The nanobody in this exercise covers a largely helical patch of O-acetyl-ADP-ribose deacetylase 1 from Pantoea vagans. Hydrophobic side chains lie among charged ones along a helix, with strands, loops and part of another helix alongside.

Target sequence: MKKITVIQGDITKVSAEAIVNAANSSLLGGGGVDGAIHRAGGPVILAECQLIRNRQGGCKVGDAVITGAGNLPADYVIHTVGPRWSDGRHDEDALLKRAYQSCFKLVDYHGIKTVSFPNISTGIYGFPKERAATIALDVIKHCIAENRTLENVNLVCFDAENYDLYLKLLN

Starting nanobody: QLQLVESGGGLVQAGGSLRLSCTASGSPLGMGWFRQGPGKEREFVAYIVVSDGTTYYADSVKGRFTISRDNAKNTLYLQMNSLKSEDTAVYYCAAFYFYGEPIHVWGKGTRVTVSS

Predicted starting complex, target first:
Amino acid sequence: MKKITVIQGDITKVSAEAIVNAANSSLLGGGGVDGAIHRAGGPVILAECQLIRNRQGGCKVGDAVITGAGNLPADYVIHTVGPRWSDGRHDEDALLKRAYQSCFKLVDYHGIKTVSFPNISTGIYGFPKERAATIALDVIKHCIAENRTLENVNLVCFDAENYDLYLKLLN
Amino acid sequence: QLQLVESGGGLVQAGGSLRLSCTASGSPLGMGWFRQGPGKEREFVAYIVVSDGTTYYADSVKGRFTISRDNAKNTLYLQMNSLKSEDTAVYYCAAFYFYGEPIHVWGKGTRVTVSS
């Protein structure tokens, strides 16, 4: 049976076959989870992000790309770009949904059995936390039901508010 | 299918030198070395970008190890100098391809043992 596990903690210290990064469209790193992943994983992740950027210009909002994980306790990093929140009238819900869906396409394509997700777009990008958690869980449950190799999805929350929201919505 | 073949591992005394080789099939965009010591997690050692030759090193090996590539032979090298006992590990070659599956290809590893 496939599991959804909710963890409060540092995603860079949770073992999984793939770790999802809340990236920006440049793929060149940033703050928050993105900074933590690049710091803990080391320079290979940025080097491979630069190769992807040179080939395709970066990663569009709602899309995902995959790199090696360097020194992270994972084999892959899946970099996805969630939307910046404005007023909910700029396709923010659909773009956040697409970001999760893009990650799961790569999970299926690479036969990944365990994947860890951070909260996407709910930090500096300003997506309302309860709204984002509802969208994320809807996509995750749907993709888990359709995926053949996935065994476990970790939802790794840095802050207590997002952690408590997932627990409430999964009860 | 894509393949990586490592060679050059062995037993060497501390302070000594060793050169690892890795021959890749296909056209990788980047190649690197990782290592896994006894009871340790796999760790990054060195990486090279094929198109422009940019290199990256783990802090623990800077100044002692040199990564290089022979483009004509599609062969990656790791020159390891001033070896220490903590360099004892299985060394893995890895390559990054941006087409088809997989995105990363790994070799089977070559063992390096540094004796005191």

All structures and binding changes here are computed, not measured. Numbering is sequential along each chain, with no antibody scheme. Every mutation is in the binder, and each mutant is compared with its parent, the best design so far.

The first mutant combines L29M, F98D and G100Y, and is predicted to bind more weakly than the starting design. M29 still rests on target L51, while Y100 only grazes target R55. D98 forms a salt bridge and a backbone hydrogen bond with that arginine but gives up packing on target I52. No single mutation can be blamed.

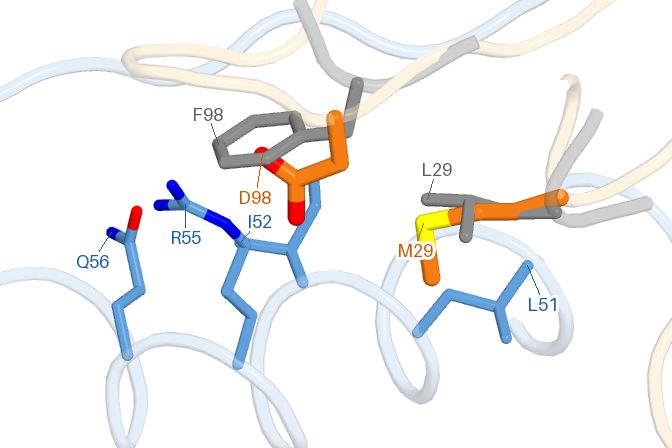
F98D and L29M near target L51, I52 and R55, with old side chains gray, new ones orange and target residues blue. These views use one predicted model apiece and draw its polar contacts as dashes; only those that persist from model to model count as bonds in the text.

F96Y with E101N and H104T gives a worse predicted binder. Y96 trades contact with target I52 for a hydrogen bond to the backbone of target I66, and N101 stays against target Y109. T104 loses histidine's hydrogen bond to target E48. Either loss could contribute.

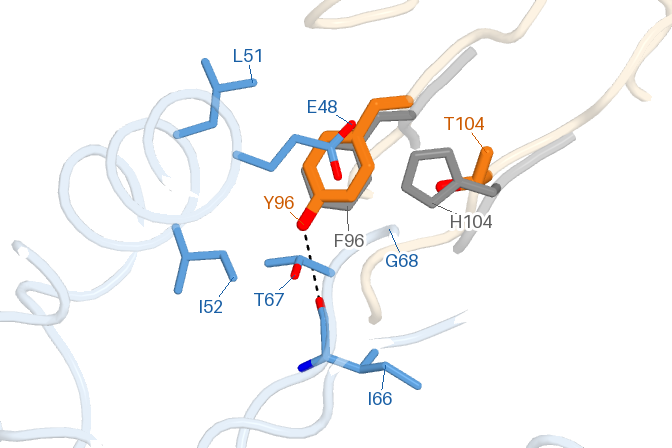
F96Y and H104T near target E48, I52, I66 and G68.

If the binder acquires F98D alone, the complex is expected to be about as stable as before. Packing on target I52 and R55 gives way to a salt bridge with R55, which also gains a hydrogen bond from binder Y99. The polar gains may offset the lost hydrophobic contact. The parent stays.

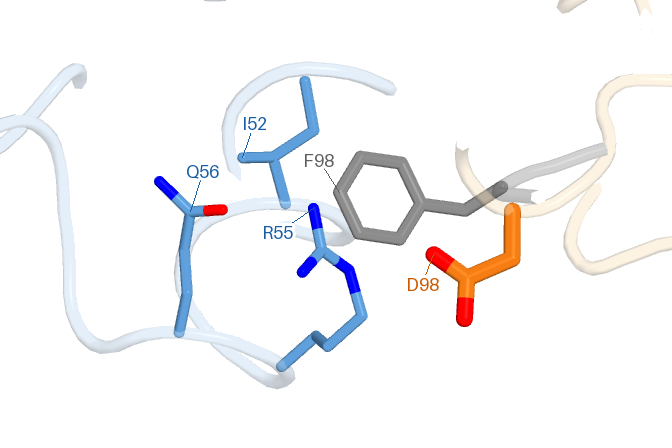
F98D beside target I52, R55 and Q56.

H104R is unfavorable for predicted binding. Histidine hydrogen-bonds to target E48 and lies against target G68, whereas arginine reaches to the backbone of target D75. Binder Y47 also stops packing on E48, so loosening the hold on this glutamate may be the cost.

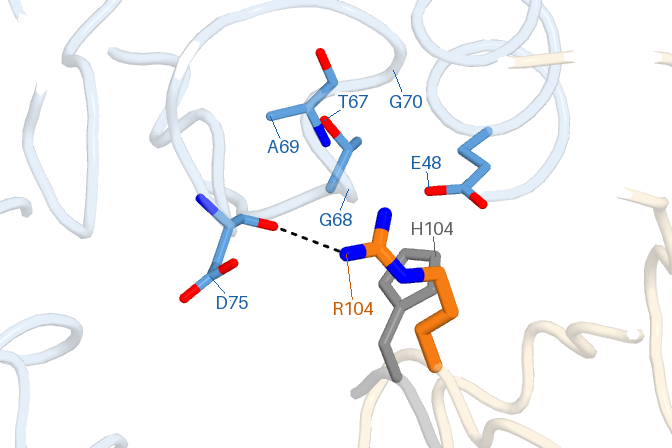
H104R with target E48, G68 and D75.

The computed outcome for E101G, relative to the parent, is a large gain. Glutamate leans on target Y109, while glycine makes no lasting contact. Elsewhere, binder Y56, F98 and P102 pick up target V44, Q56 and I52, respectively, though some other contacts lapse. Removing the glutamate may let the loop settle better against the helix. This mutant becomes the parent.

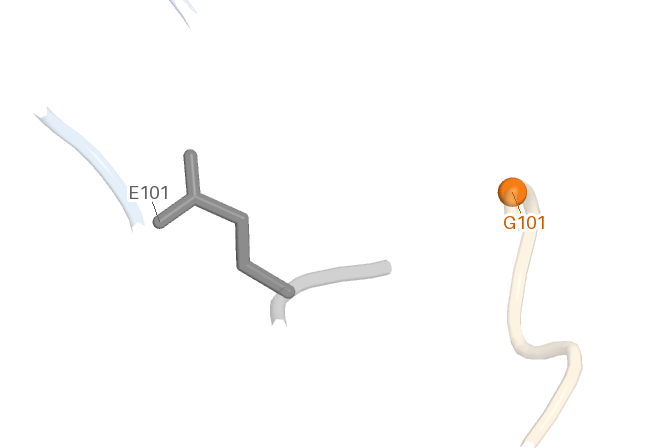
E101G, with the old binder overlaid on the new pose and no target residue close enough to draw.

The V49I mutant and its parent are predicted to bind about equally. The extra carbon turns a glancing touch on target L51 into steady packing, apparently to little effect, and valine stays.

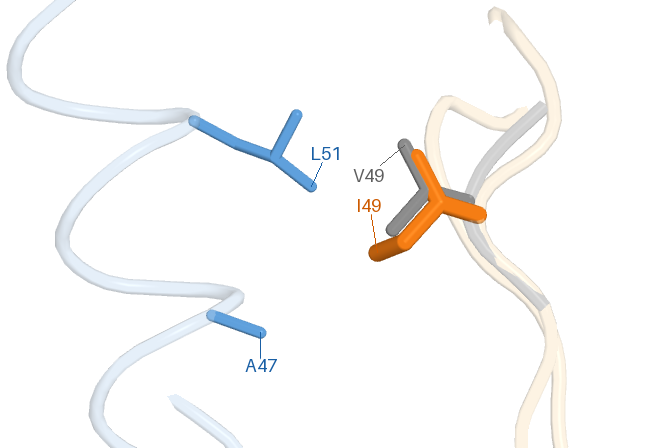
V49I beside target A47 and L51.

F96L, F98S and I103N together make a far worse binder in the model. L96 keeps target E48 but loses L51 and I52. S98 lets go of target I52, R55 and Q56, N103 finds no stable partner, and the nanobody sits differently. Stripping so much hydrophobic bulk at once probably unseats the loop.

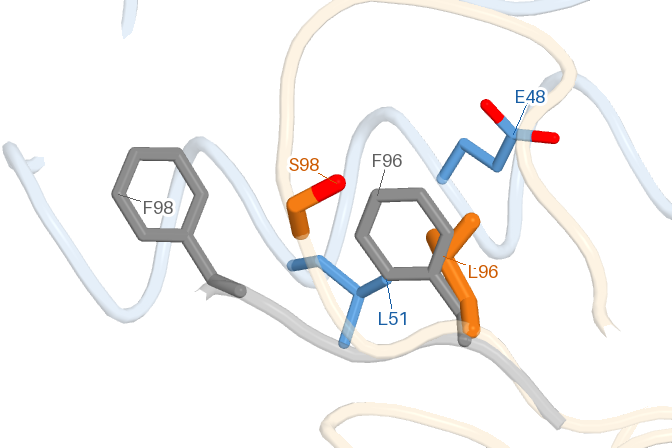
F96L and F98S near target E48 and L51, with the old binder overlaid on the new pose.

With I103W, the modelled complex is about as stable as before. Tryptophan presses on target Y109 and H110, which isoleucine only brushes. However, binder F34 leaves target G70 and binder F44 loses its backbone hydrogen bond to target N71, perhaps cancelling the benefit. The mutation is not kept.

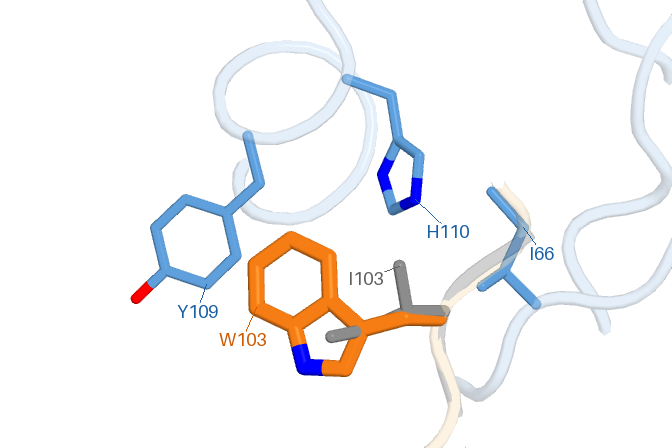
I103W with target I66, Y109 and H110.

F96L alone is roughly neutral for predicted binding, and the parent stands. The pose changes and leucine merely skims target E48, where phenylalanine covers E48, L51 and I52. The contacts do not explain this tolerance, but F96L by itself cannot account for the earlier large loss.

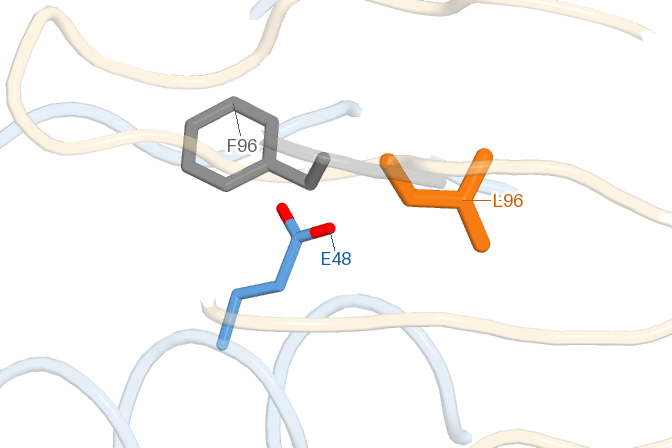
F96L near target E48, with the old binder overlaid on the new pose.

For H104Y, the predicted outcome is a gain. Tyrosine keeps histidine's contacts with target T67, G68 and Y76, adding packing on target E48 and a backbone hydrogen bond to target H110. Binder I103 also settles against target Y109. The larger ring plausibly fills this site better, and H104Y joins E101G in the parent.

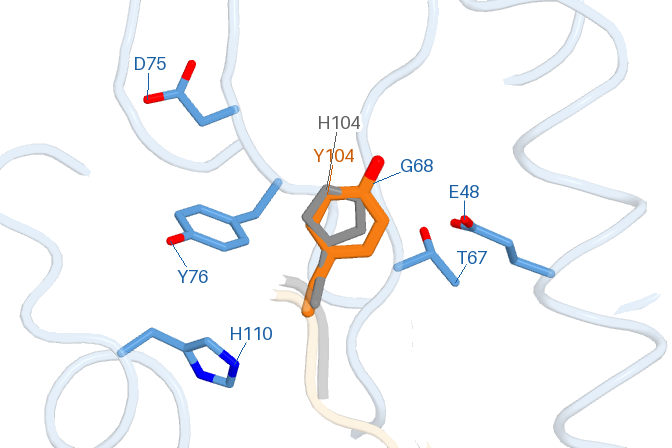
H104Y among target E48, T67, G68, Y76 and H110.

Against this parent, the F96Y mutant is expected to bind more weakly. The ring keeps its contacts, adds target T67 and hydrogen-bonds to the backbone of target I66. Yet binder L29 loses target R55, and framework contacts around target G70 and N71 shift or vanish. Accommodating the hydroxyl may cost more than its bond returns.

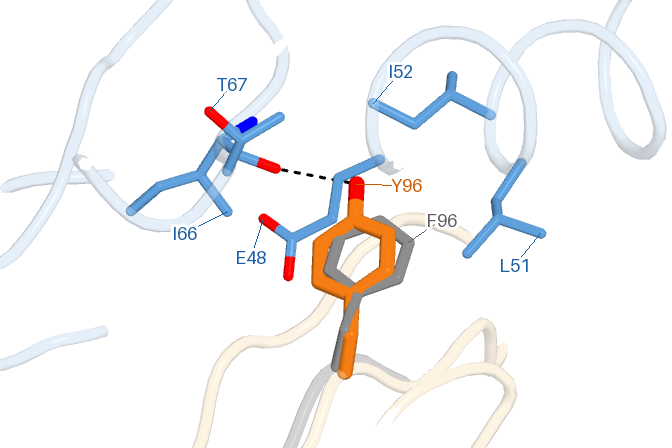
F96Y with target E48, L51, I52, I66 and T67.

G101L brings no real change in computed binding. Glycine grazes target Q56, and leucine instead grazes target L106. This suggests that the earlier gain owes more to removing glutamate than to glycine's flexibility. Glycine is retained.

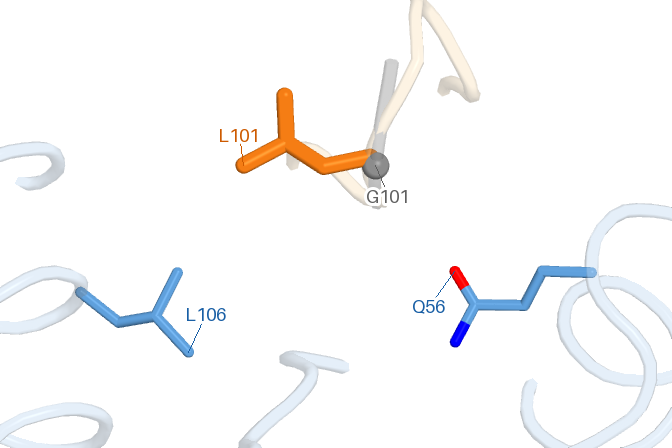
G101L near target Q56 and L106.

Should the binder acquire P102M, the complex is predicted to be less stable. Proline nestles against target I52, V65 and I66. Methionine keeps I52 and reaches target R55 but leaves the strand, while binder L29 and F98 lose target L51 and Q56, respectively. Proline's compact, rigid ring probably helps position the loop.

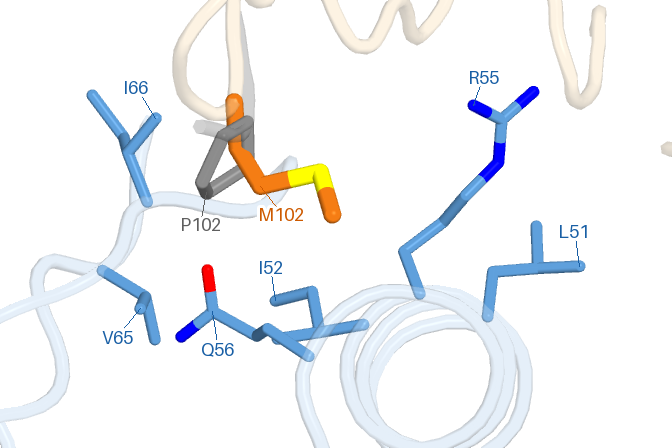
P102M with target I52, R55, V65 and I66.

The combination of F96L, I103R and Y104R is about neutral for modelled binding. L96 loses target I52, and R103 stays on target Y109. R104 preserves much of tyrosine's packing and its backbone hydrogen bond, and forms a salt bridge with target E48. Gains and losses may balance, and the parent is unchanged.

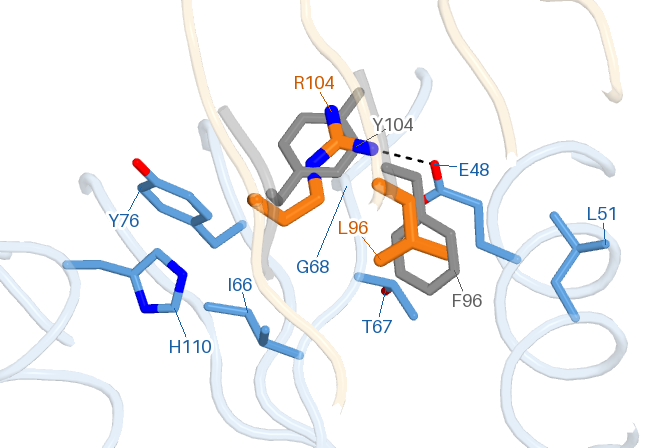
Y104R and F96L near target E48, L51, Y76 and H110.

The predicted outcome for F96L, Y97F and I103V together is a slight gain. L96 holds target E48, L51 and I52, and V103 holds target Y109, just as their predecessors do. Binder position 97 has no steady contact either way, and binder F44 loses its backbone bond to target N71. The contacts leave the gain unexplained, and the three mutations carry forward as a set.

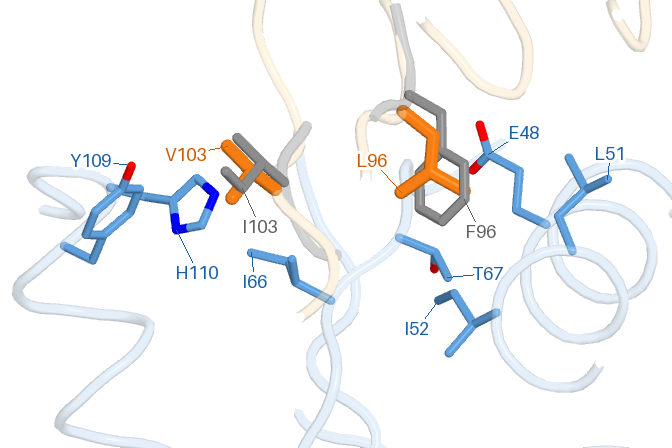
F96L and I103V with target E48, L51, I52 and Y109.

The V49T mutant is expected to bind much like its parent. Threonine resembles valine in size and likewise only brushes target L51, so its hydroxyl probably matters little. Valine stays.

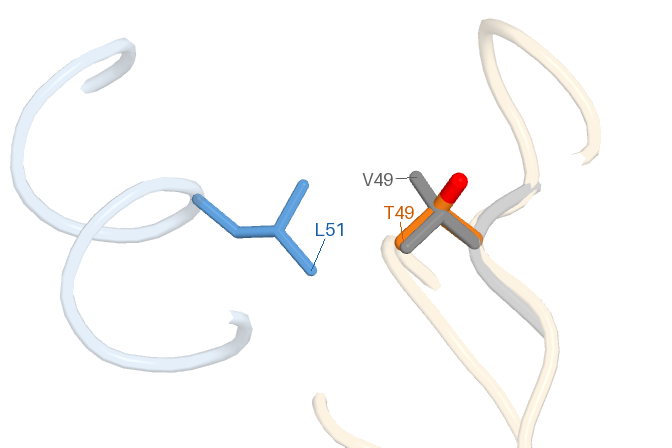
V49T beside target L51.

The best design carries F96L, Y97F, E101G, I103V and H104Y. It is predicted to bind far better than the start, with a confidently modelled interface.

Final nanobody: QLQLVESGGGLVQAGGSLRLSCTASGSPLGMGWFRQGPGKEREFVAYIVVSDGTTYYADSVKGRFTISRDNAKNTLYLQMNSLKSEDTAVYYCAALFFYGGPVYVWGKGTRVTVSS

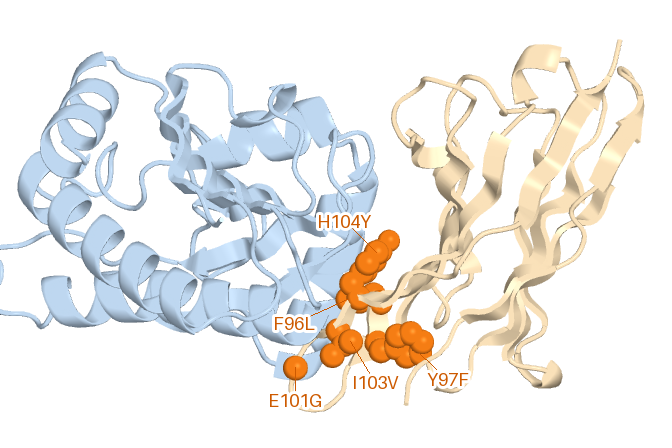
The final complex, with the target pale blue, the binder pale orange and the mutated side chains as orange spheres.

The predictions favor a binder that lays hydrophobic side chains along the target helix from P43 to Q56. Binder L29, F44, Y47, Y56, L96 and F98 do this, with Y47 also hydrogen-bonding to target E48. At the edge of the patch, binder R42 forms a salt bridge with target D75, and binder W106 rests on target D75 and Y76.

In the binder's long loop, the clearest preferences are glycine or leucine over glutamate at 101, proline at 102 to span helix and strand, and tyrosine at 104 against target T67, G68 and Y76. Position 96 suits phenylalanine or leucine, and 98 takes phenylalanine or, in the starting design, an aspartate paired with target R55. Binder positions 49 and 103 are more forgiving. The predictions discourage tyrosine at 96, methionine at 102, an arginine at 104 that misses target E48, and removing hydrophobic bulk from 96, 98 and 103 together.